Mutations in an antibody Fv modelled against a putative methylated DNA-protein cysteine methyltransferase

Target, a putative methylated DNA-protein cysteine methyltransferase from Gammaproteobacteria: MNDSQKIYQVLHSIPKGRLCSYGEVAKLAGLPGKARWVGKLLSQLPADSKLPWFRVINAQGKISFPPGSESHSRQLNHLIEEGSADHQGKILWRECRWC

Starting Fv, numbered sequentially along each chain: VH: QVHLQQSGAELLRPGTSVKMSCKASGYTFTRYTIGWTKQRPGHGLEWIGDIFPLNGVTNYNEKFKGKATLTADKSSSTAYMQFSSLTSEDSAIYYCARNISKPPPGPILAYWGQGTSVTVSS VL: DIILTQDELSNPVTSGESVSISCRSSKSRIDGIPINNLNWFLQRPGQSPQLLIYLISNRASGVSDRFSGSGSGTDFTLEISRVKAEDVGVYYCQQHFGDIYTFGGGTKLEIK

In silico complex, binder last:
């Protein structure tokens, strides 16, 4: 299994309602220090991917897309639906962190 | 030690409902999902659904939507499953289980309660 | 939905023999990416299920090295070497697709 497949397997394993940082995904995939590469691989997924790409945010507990962008809003809506963000858009990072 | 203590055996009549409990101890209840499985004699294990106690978010096996209701009470560290409109097909042992989210990766049901036996008789 | 199919063992097993238990999954990929999330459980008579193997081939803590898992794609195998009386029970494979979990039908191991 190549390195990108290891990352996608970790991604698939993140439970509903939980969150990971890019660095944590890399570490769980056996690739510590590869957070930027995780970000690149997730950006290559189609927008309608069935992998839970939206459960990955930055180490500061924020969505990496610019606030106000369509991508930011799409990801935030997923998090609101799963209860990892509240209705005001606050991400419950400390409470929902899986790793 | 992670421990899941399930409520006692139930003998029920068809058409009624039952609510069984799963009391968790030895860990932070709100940090891990609780899953529920059904085991009929000779029929193996069947996943019913799970709940994340922090926010009450549930997933259900489509077969059990409308049949099972999962809830969690954070103050008592107790998860509940309610079954409605009981039939003889609901006679089974029901397990709760907590997943393991730190090594290995993934939602793996590693800590199981002792089971609640439900018998539905006419 | 994923369907996990487990074959029955033909006969009770003689103590000390090796045995293979199979599991076949109806799904091997999500978005073209291989899924490798198959787990194995043992349920001994009168007991709750016990995790044996996770992610195809990793033994859970405290599990004997007589148990090994293998497979890829849709075909997975649990190998049990030098079968002992304490291995009697039902073996289940388990997988998830997204947030939905499926168990195989189980494979009963009996010793004569």
């Amino acid at each position: 299994m190549n390195d990108s497949q290891k990352i996608y397997q970790v991604l698939h394993s993140i439970p509903k309602g939980r969150l990971c940082s890019y660095g944590e995904v890399a570490k769980l995939a056996g690739l510590p220090g590869k957070a930027r590469w995780v970000g690149k691989l997730l950006s290559q997924l189609p927008a309608d991917s069935k992998l839970p790409w939206f459960r990955v945010i930055n180490a500061q507990g924020k969505i990496s897309f610019p606030p106000g962008s369509e991508s930011h809003s799409r990801q935030l809506n997923h998090l609101i639906e799963e209860g990892s963000a509240d209705h005001q858009g606050k991400i419950l990072w400390r409470e929902c962190r899986w790793c | 030690q992670v421990h899941l203590q399930q409520s006692g055996a139930e003998l029920l009549r068809p058409g009624t409902s039952v609510k069984m409990s799963c009391k968790a101890s030895g860990y932070t209840f709100t940090r891990y999902t609780i899953g529920w499985t059904k085991q009929r004699p000779g029929h193996g294990l069947e996943w019913i659904g799970d709940i994340f106690p922090l926010n009450g978010v549930t997933n259900y096996n489509e077969k059990f939507k409308g049949k099972a209701t999962l809830t969690a009470d954070k103050s008592s560290s107790t998860a509940y499953m309610q079954f409605s409109s009981l039939t003889s097909e609901d006679s089974a042992i029901y397990y709760c289980a907590r997943n393991i989210s730190k090594p290995p990766p993934g939602p793996i049901l590693a800590y199981w309660g002792q089971g609640t036996s439900v018998t539905v008789s006419s | 939905d994923i369907i996990l199919t487990q074959d029955e063992l033909s006969n009770p097993v003689t103590s000390g023999e090796s045995v293979s238990i199979s599991c076949r999954s109806s799904k091997s990929r999500i978005d073209g990416i291989p899924i490798n999330n198959l787990n194995w459980f043992l349920q001994r008579p009168g007991q709750s299920p016990q995790l044996l193997i996770y992610l195809i081939s990793n033994r859970a803590s405290g599990v004997s090295d007589r148990f090994s898992g293998s497979g890829s794609g849709t075909d997975f195998t649990l190998e049990i070497s030098r079968v002992k009386a304490e291995d009697v029970g039902v073996y289940y494979c388990q997988q998830h697709f997204g947030d939905i979990y499926t168990f195989g039908g189980g494979t009963k191991l009996e010793i004569k």

All structures are computed, and every statement about binding rests on a prediction rather than a measurement.

1. The first variant changes VH arginine 31 to aspartate, leucine 54 to asparagine and proline 105 to arginine, and VL isoleucine 33 to leucine. In that order, the original residues make a backbone hydrogen bond to target Arg18, pack against Glu95, graze Ser13 and rest on Tyr8. The variant is predicted to bind much more weakly than the starting design. Its placement on the target is uncertain, so no single mutation can be blamed.

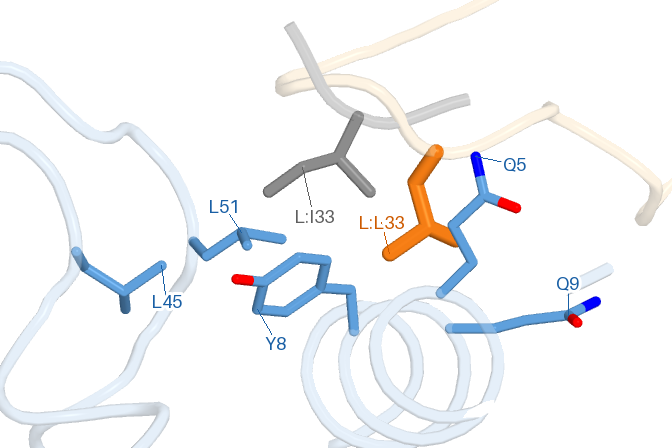
VL isoleucine 33 to leucine near target Gln5, Tyr8, Gln9 and Leu51, with the old side chain gray, the new one orange and the target's residues blue. Here and below, any dashes link polar atoms that lie close in one sampled model; the discussion ignores those that don't recur across predictions.

2. VH asparagine 55, which hydrogen-bonds to the backbone of target Glu82 and Gly83, is mutated to proline. Predicted binding is weaker. Proline still packs against Gly83 but cannot donate a hydrogen bond, and that loss probably outweighs a new contact between VH Pro104 and target Leu28.

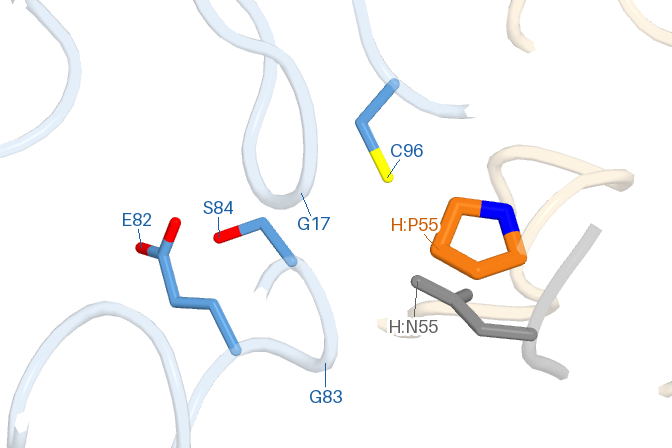
VH asparagine 55 to proline, with target Glu82, Gly83 and Ser84.

3. VL leucine 38 to isoleucine alters a CDR-L1 residue with no stable target contact. The variant is predicted to bind far more weakly. Isoleucine is likewise out of contact, yet VL Ile30 loses target Lys50 and Leu51, and VL His96 loses target His12. Branching nearer the backbone may disturb the loop's support.

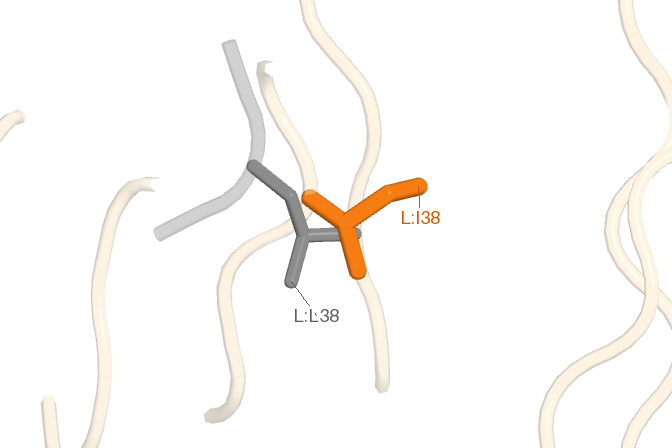
VL leucine 38 to isoleucine, with no target residue close enough to draw.

4. VH leucine 54, packed against target Glu95, is changed to alanine. This variant is predicted to bind more weakly than the incumbent. Alanine hardly reaches Glu95, and contacts shift elsewhere, with VH Asn59 leaving target Lys16. The longer leucine probably helps by covering the aliphatic part of the glutamate.

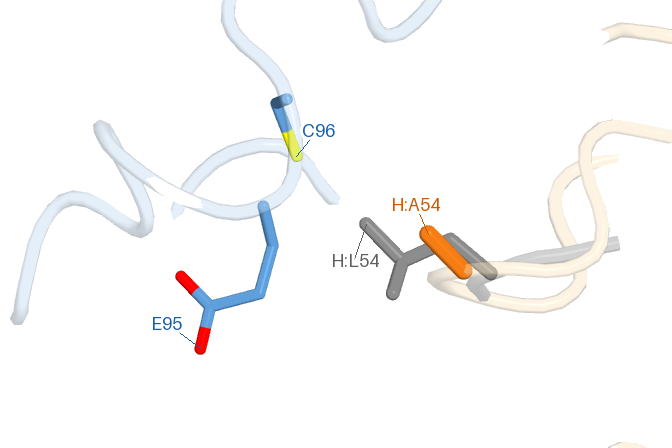
VH leucine 54 to alanine, with target Glu95 and Cys96.

5. VH serine 101 to tryptophan and glycine 106 to histidine accompany VL glycine 98 to methionine. Both VH residues brush target Trp98, Gly106 also grazes target Ser13, and the VL Gly98 backbone hydrogen-bonds to target His12. Much weaker binding is predicted. VH Trp101 packs on target Trp98 and VH His106 bonds to Ser13, while VL Met98 trades the backbone bond for packing on target His12 and Lys50. With VL Ile30 and Asp31 also losing contacts, the added bulk may be displacing the loops.

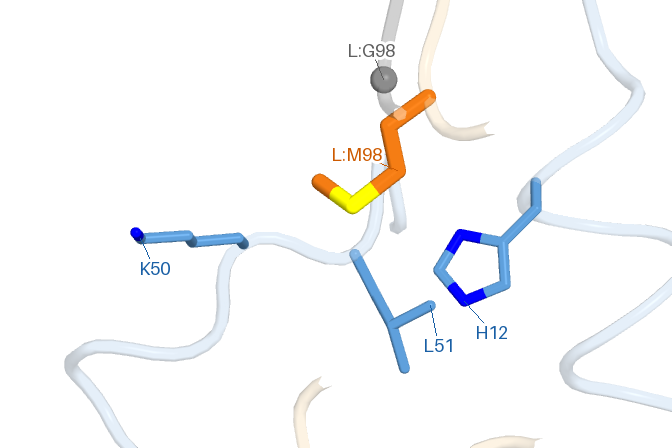
VL glycine 98 to methionine, with target His12, Lys50 and Leu51.

6. VL isoleucine 30 to aspartate replaces a side chain lying against target His12, Lys50 and Leu51. The variant is predicted to bind much more weakly. Aspartate retains only a marginal contact with His12, and VL His96 loses that residue. Despite the nearby lysine, this patch appears to suit a nonpolar surface better than a carboxylate.

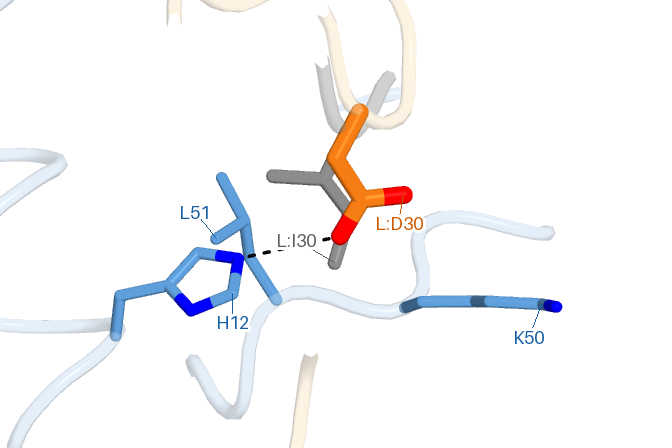
VL isoleucine 30 to aspartate, with target His12, Lys50 and Leu51.

7. VL arginine 29, which has no persistent target contact, is mutated to histidine. The variant is predicted to bind more tightly and becomes the incumbent. Histidine also stays clear of the target, although VL Phe97 now packs on target Lys50. The contacts explain little, and the effect may be indirect, through loop shape or reduced positive charge.

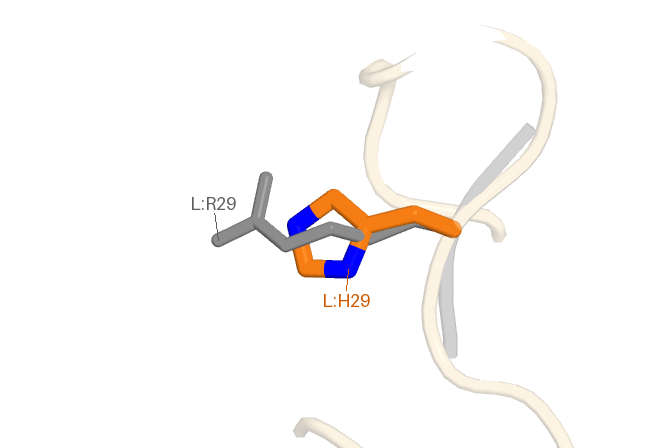
VL arginine 29 to histidine, with no target residue within drawing range.

8. This variant combines VH asparagine 99 to glutamate, VH proline 107 to arginine and VL asparagine 36 to valine. Asn99 has no stable contact, Pro107 rests on target Ser13, and the Asn36 backbone hydrogen-bonds to target Gln9. Predicted binding is tighter, and all three mutations are carried forward. Glu99 grazes target Pro15, Arg107 spans Ser13 and Pro15, and Val36 packs on Met1 and Gln9. VL Asp99 also gains a bond to the target Lys16 backbone. Broader packing may be responsible, but the contributions cannot be separated.

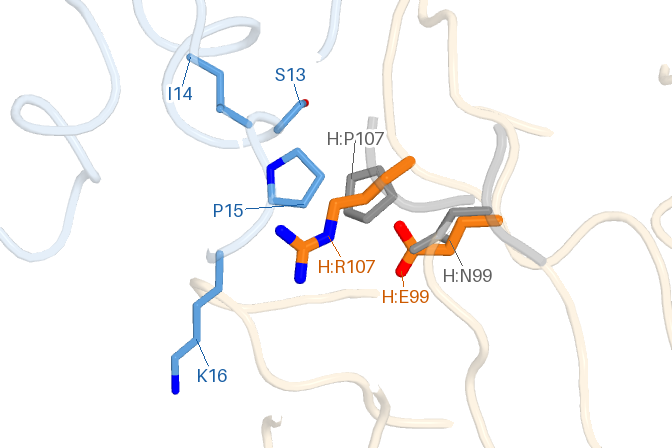
VH proline 107 to arginine and asparagine 99 to glutamate, with target Ser13, Ile14, Pro15 and Lys16.

9. VH phenylalanine 52 to tyrosine and arginine 107 to glutamine are paired with VL leucine 55 to alanine. Phe52 packs on target Gly17 and Arg18, Arg107 covers Ser13 and Pro15, and Leu55 just reaches Gln9. The combination is predicted to bind more weakly. Tyr52 packs on target Arg18 and Cys96 and bonds to the Glu95 backbone, and VH Glu99 gains a salt bridge to Arg18. However, Gln107 only skims Ser13 and Ala55 loses contact, so reduced packing may outweigh the polar gains.

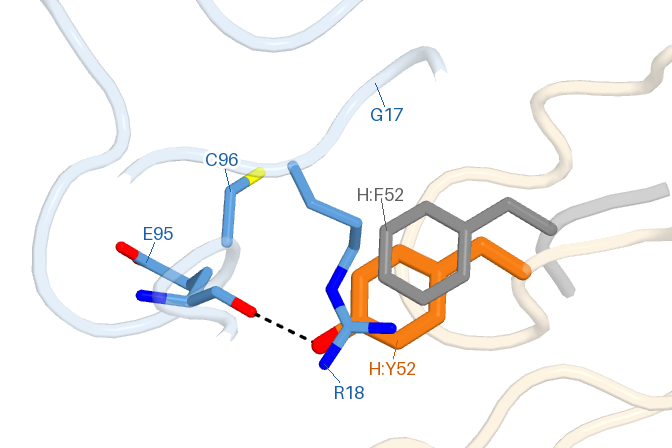
VH phenylalanine 52 to tyrosine, with target Gly17, Arg18, Glu95 and Cys96.

10. VL asparagine 37, now in marginal contact with target Gln9 and His12, is changed to histidine. The prediction is for weaker binding. The ring packs on both residues and hydrogen-bonds to His12, but VH Phe52 loses target Gly17 and VL Asp31 loses its packing on target Lys50. The local gain may come at the cost of fit elsewhere.

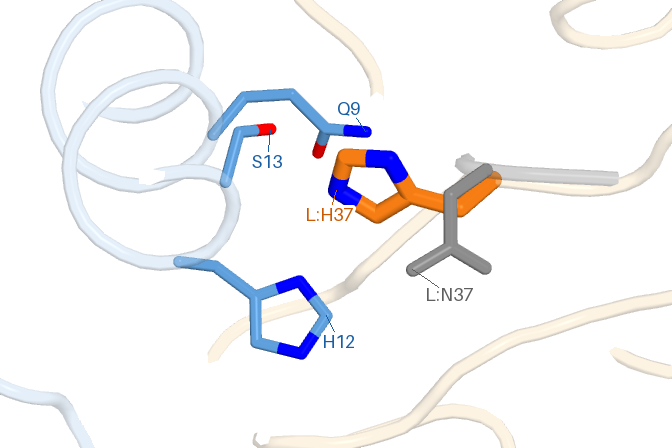
VL asparagine 37 to histidine, with target Gln9, His12 and Ser13.

11. VH serine 101 to tryptophan and glycine 106 to histidine recur, this time with VL aspartate 31 to leucine. In the incumbent, the Ser101 backbone bonds to target Trp98, Gly106 grazes Ser13, and Asp31 hydrogen-bonds to Ser49 and the backbone of Lys50 and Leu51. The variant is predicted to bind far more weakly. Trp101 packs on target Leu28, Trp98 and Cys99, His106 has no stable contact, and Leu31 keeps packing but no hydrogen bonds. The VH pair shared with variant 5 is a plausible cause, though it is never tested alone.

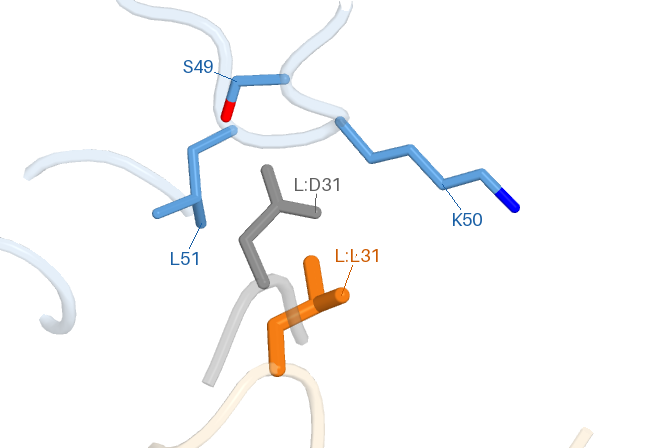
VL aspartate 31 to leucine, with target Ser49, Lys50 and Leu51.

12. The mutations here are all in VH: valine 57 to glycine, glutamate 99 to lysine, proline 103 to glycine and arginine 107 to tyrosine. Val57 packs on target Lys16 and Glu82, Glu99 and Pro103 brush Pro15 and Leu28 respectively, and Arg107 covers Ser13 and Pro15. Predicted binding is much weaker. Tyr107 preserves the packing and Gly103 remains peripheral, while Gly57 and Lys99 are out of contact. Lost valine packing, a more flexible CDR-H3 and positive charge near target Arg18 could each contribute.

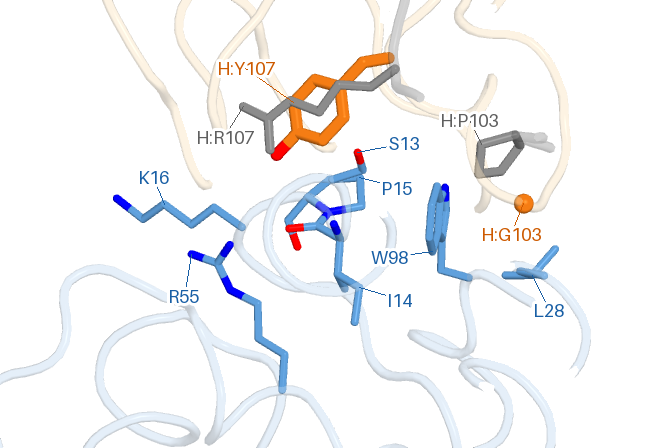
VH arginine 107 to tyrosine and proline 103 to glycine, with target Ser13, Pro15, Leu28 and Trp98.

13. VH threonine 33 to aspartate, proline 104 to isoleucine and isoleucine 108 to threonine join VL aspartate 31 to glycine. The three VH residues lack stable contacts, whereas Asp31 hydrogen-bonds to target Ser49, Lys50 and Leu51. This variant is predicted to bind more tightly and replaces the incumbent. VH Asp33 and Glu99 both form salt bridges to target Arg18. Ile104 lightly touches target Ser13, Leu28 and Trp98, VH Pro103 gains target Cys99, and Thr108 and Gly31 make no lasting contact. Charge pairing at Arg18 may more than repay the lost VL bonds, although no mutation is isolated.

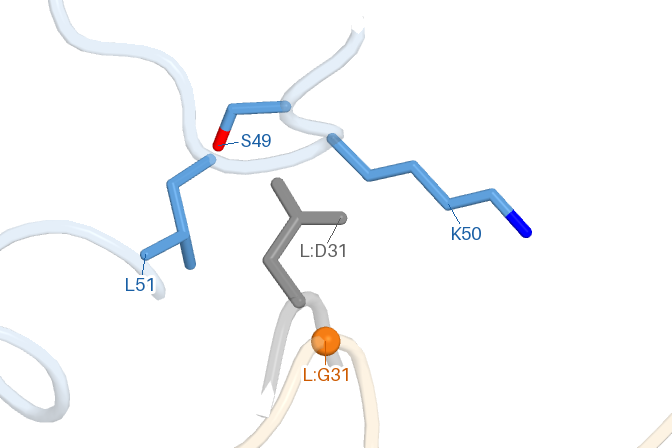
VL aspartate 31 to glycine, with target Ser49, Lys50 and Leu51.

14. VH phenylalanine 52 to leucine is combined with VL proline 34 to aspartate and asparagine 37 to glycine. Phe52 lies on target Gly17 and Arg18, Pro34 packs on Gln5 and bonds through its backbone to Gln9, and Asn37 grazes His12. The result is predicted to bind much more weakly. Leu52 keeps both contacts, Asp34 engages only Gln5, and Gly37 loses contact. The salt bridge from VH Asp33 to target Arg18 also disappears, which, along with a looser CDR-L1, may account for the decline.

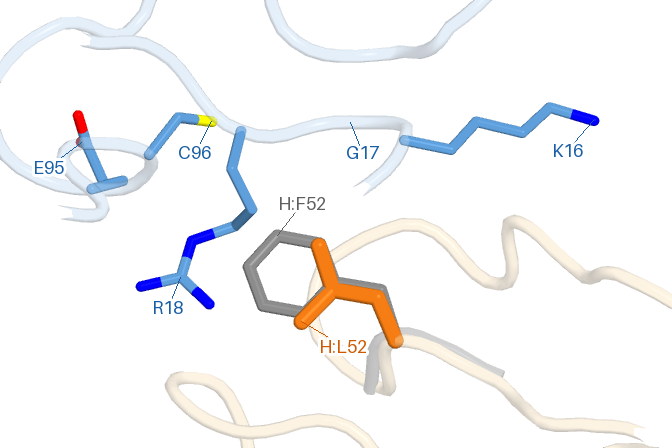
VH phenylalanine 52 to leucine, with target Lys16, Gly17, Arg18 and Glu95.

15. VH proline 103, now packed against target Trp98 and Cys99, is mutated to valine. Far weaker binding is predicted, and the complex cannot be modelled with confidence. No new contacts can be assigned, but the proline ring may hold CDR-H3 in shape, an interpretation also compatible with the glycine in variant 12.

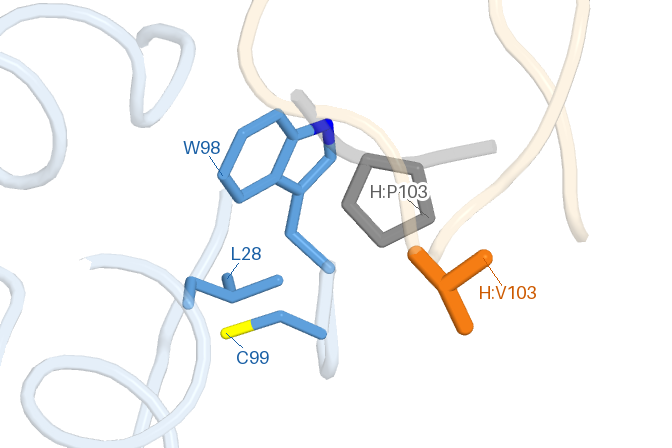
VH proline 103 to valine, with target Leu28, Trp98 and Cys99.

16. VL histidine 96 to serine shortens a side chain that packs on target His12. The variant is predicted to bind about as tightly as the incumbent, which is retained. Serine makes no stable contact, and VH Arg31 loses a bond to the target Arg94 backbone. Both interactions appear dispensable in this background.

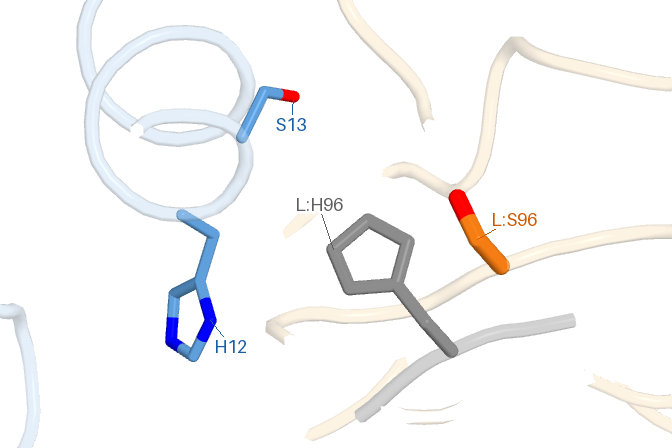
VL histidine 96 to serine, with target His12 and Ser13.

The best design is variant 13, which also carries the mutations of variants 7 and 8. Its interface is modelled with confidence, and it is predicted to bind much more tightly than the starting Fv.

Final Fv: VH: QVHLQQSGAELLRPGTSVKMSCKASGYTFTRYDIGWTKQRPGHGLEWIGDIFPLNGVTNYNEKFKGKATLTADKSSSTAYMQFSSLTSEDSAIYYCAREISKPIPGRTLAYWGQGTSVTVSS VL: DIILTQDELSNPVTSGESVSISCRSSKSHIGGIPIVNLNWFLQRPGQSPQLLIYLISNRASGVSDRFSGSGSGTDFTLEISRVKAEDVGVYYCQQHFGDIYTFGGGTKLEIK

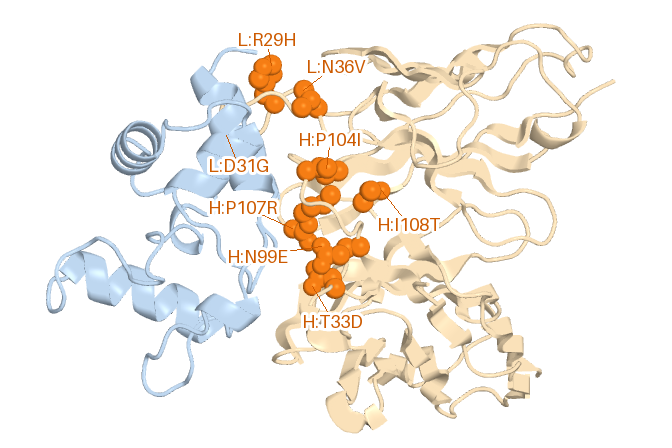
The whole final complex, with the target pale blue, the binder pale orange and side chains that differ from the start shown as orange spheres.

Against this target, the predictions favor acidic side chains facing its basic residues. VH Asp33 and Glu99, both introduced alongside other mutations, pair with target Arg18, while VH Phe52 packs against it. VL Asp99 pairs with target Arg55. Nearby, single mutations support a hydrogen-bond donor at VH 55 for the backbone of target Glu82 and Gly83, and a sizeable nonpolar residue at VH 54 for target Glu95.

In CDR-H3, the predictions favor proline at VH 103, against target Trp98 and Cys99. The best design also lays VH Pro105 on target Gln9, Val10 and Leu28, and the long side chain of VH Arg107 across target Ser13 and Pro15. Nonpolar VL Ile33, Pro34 and Val36 cover the target's N-terminal stretch from Met1 to His12, and glycines at VH 106 and VL 98 supply backbone bonds to target Ser13 and His12.

The changes to avoid, on these predictions, are aspartate at VL 30, isoleucine at VL 38, histidine at VL 37 and, less certainly, paired bulky residues at VH 101 and 106. Added local contacts repeatedly accompany weaker predicted binding, so a new side chain is best judged by whether the rest of the interface stays in place.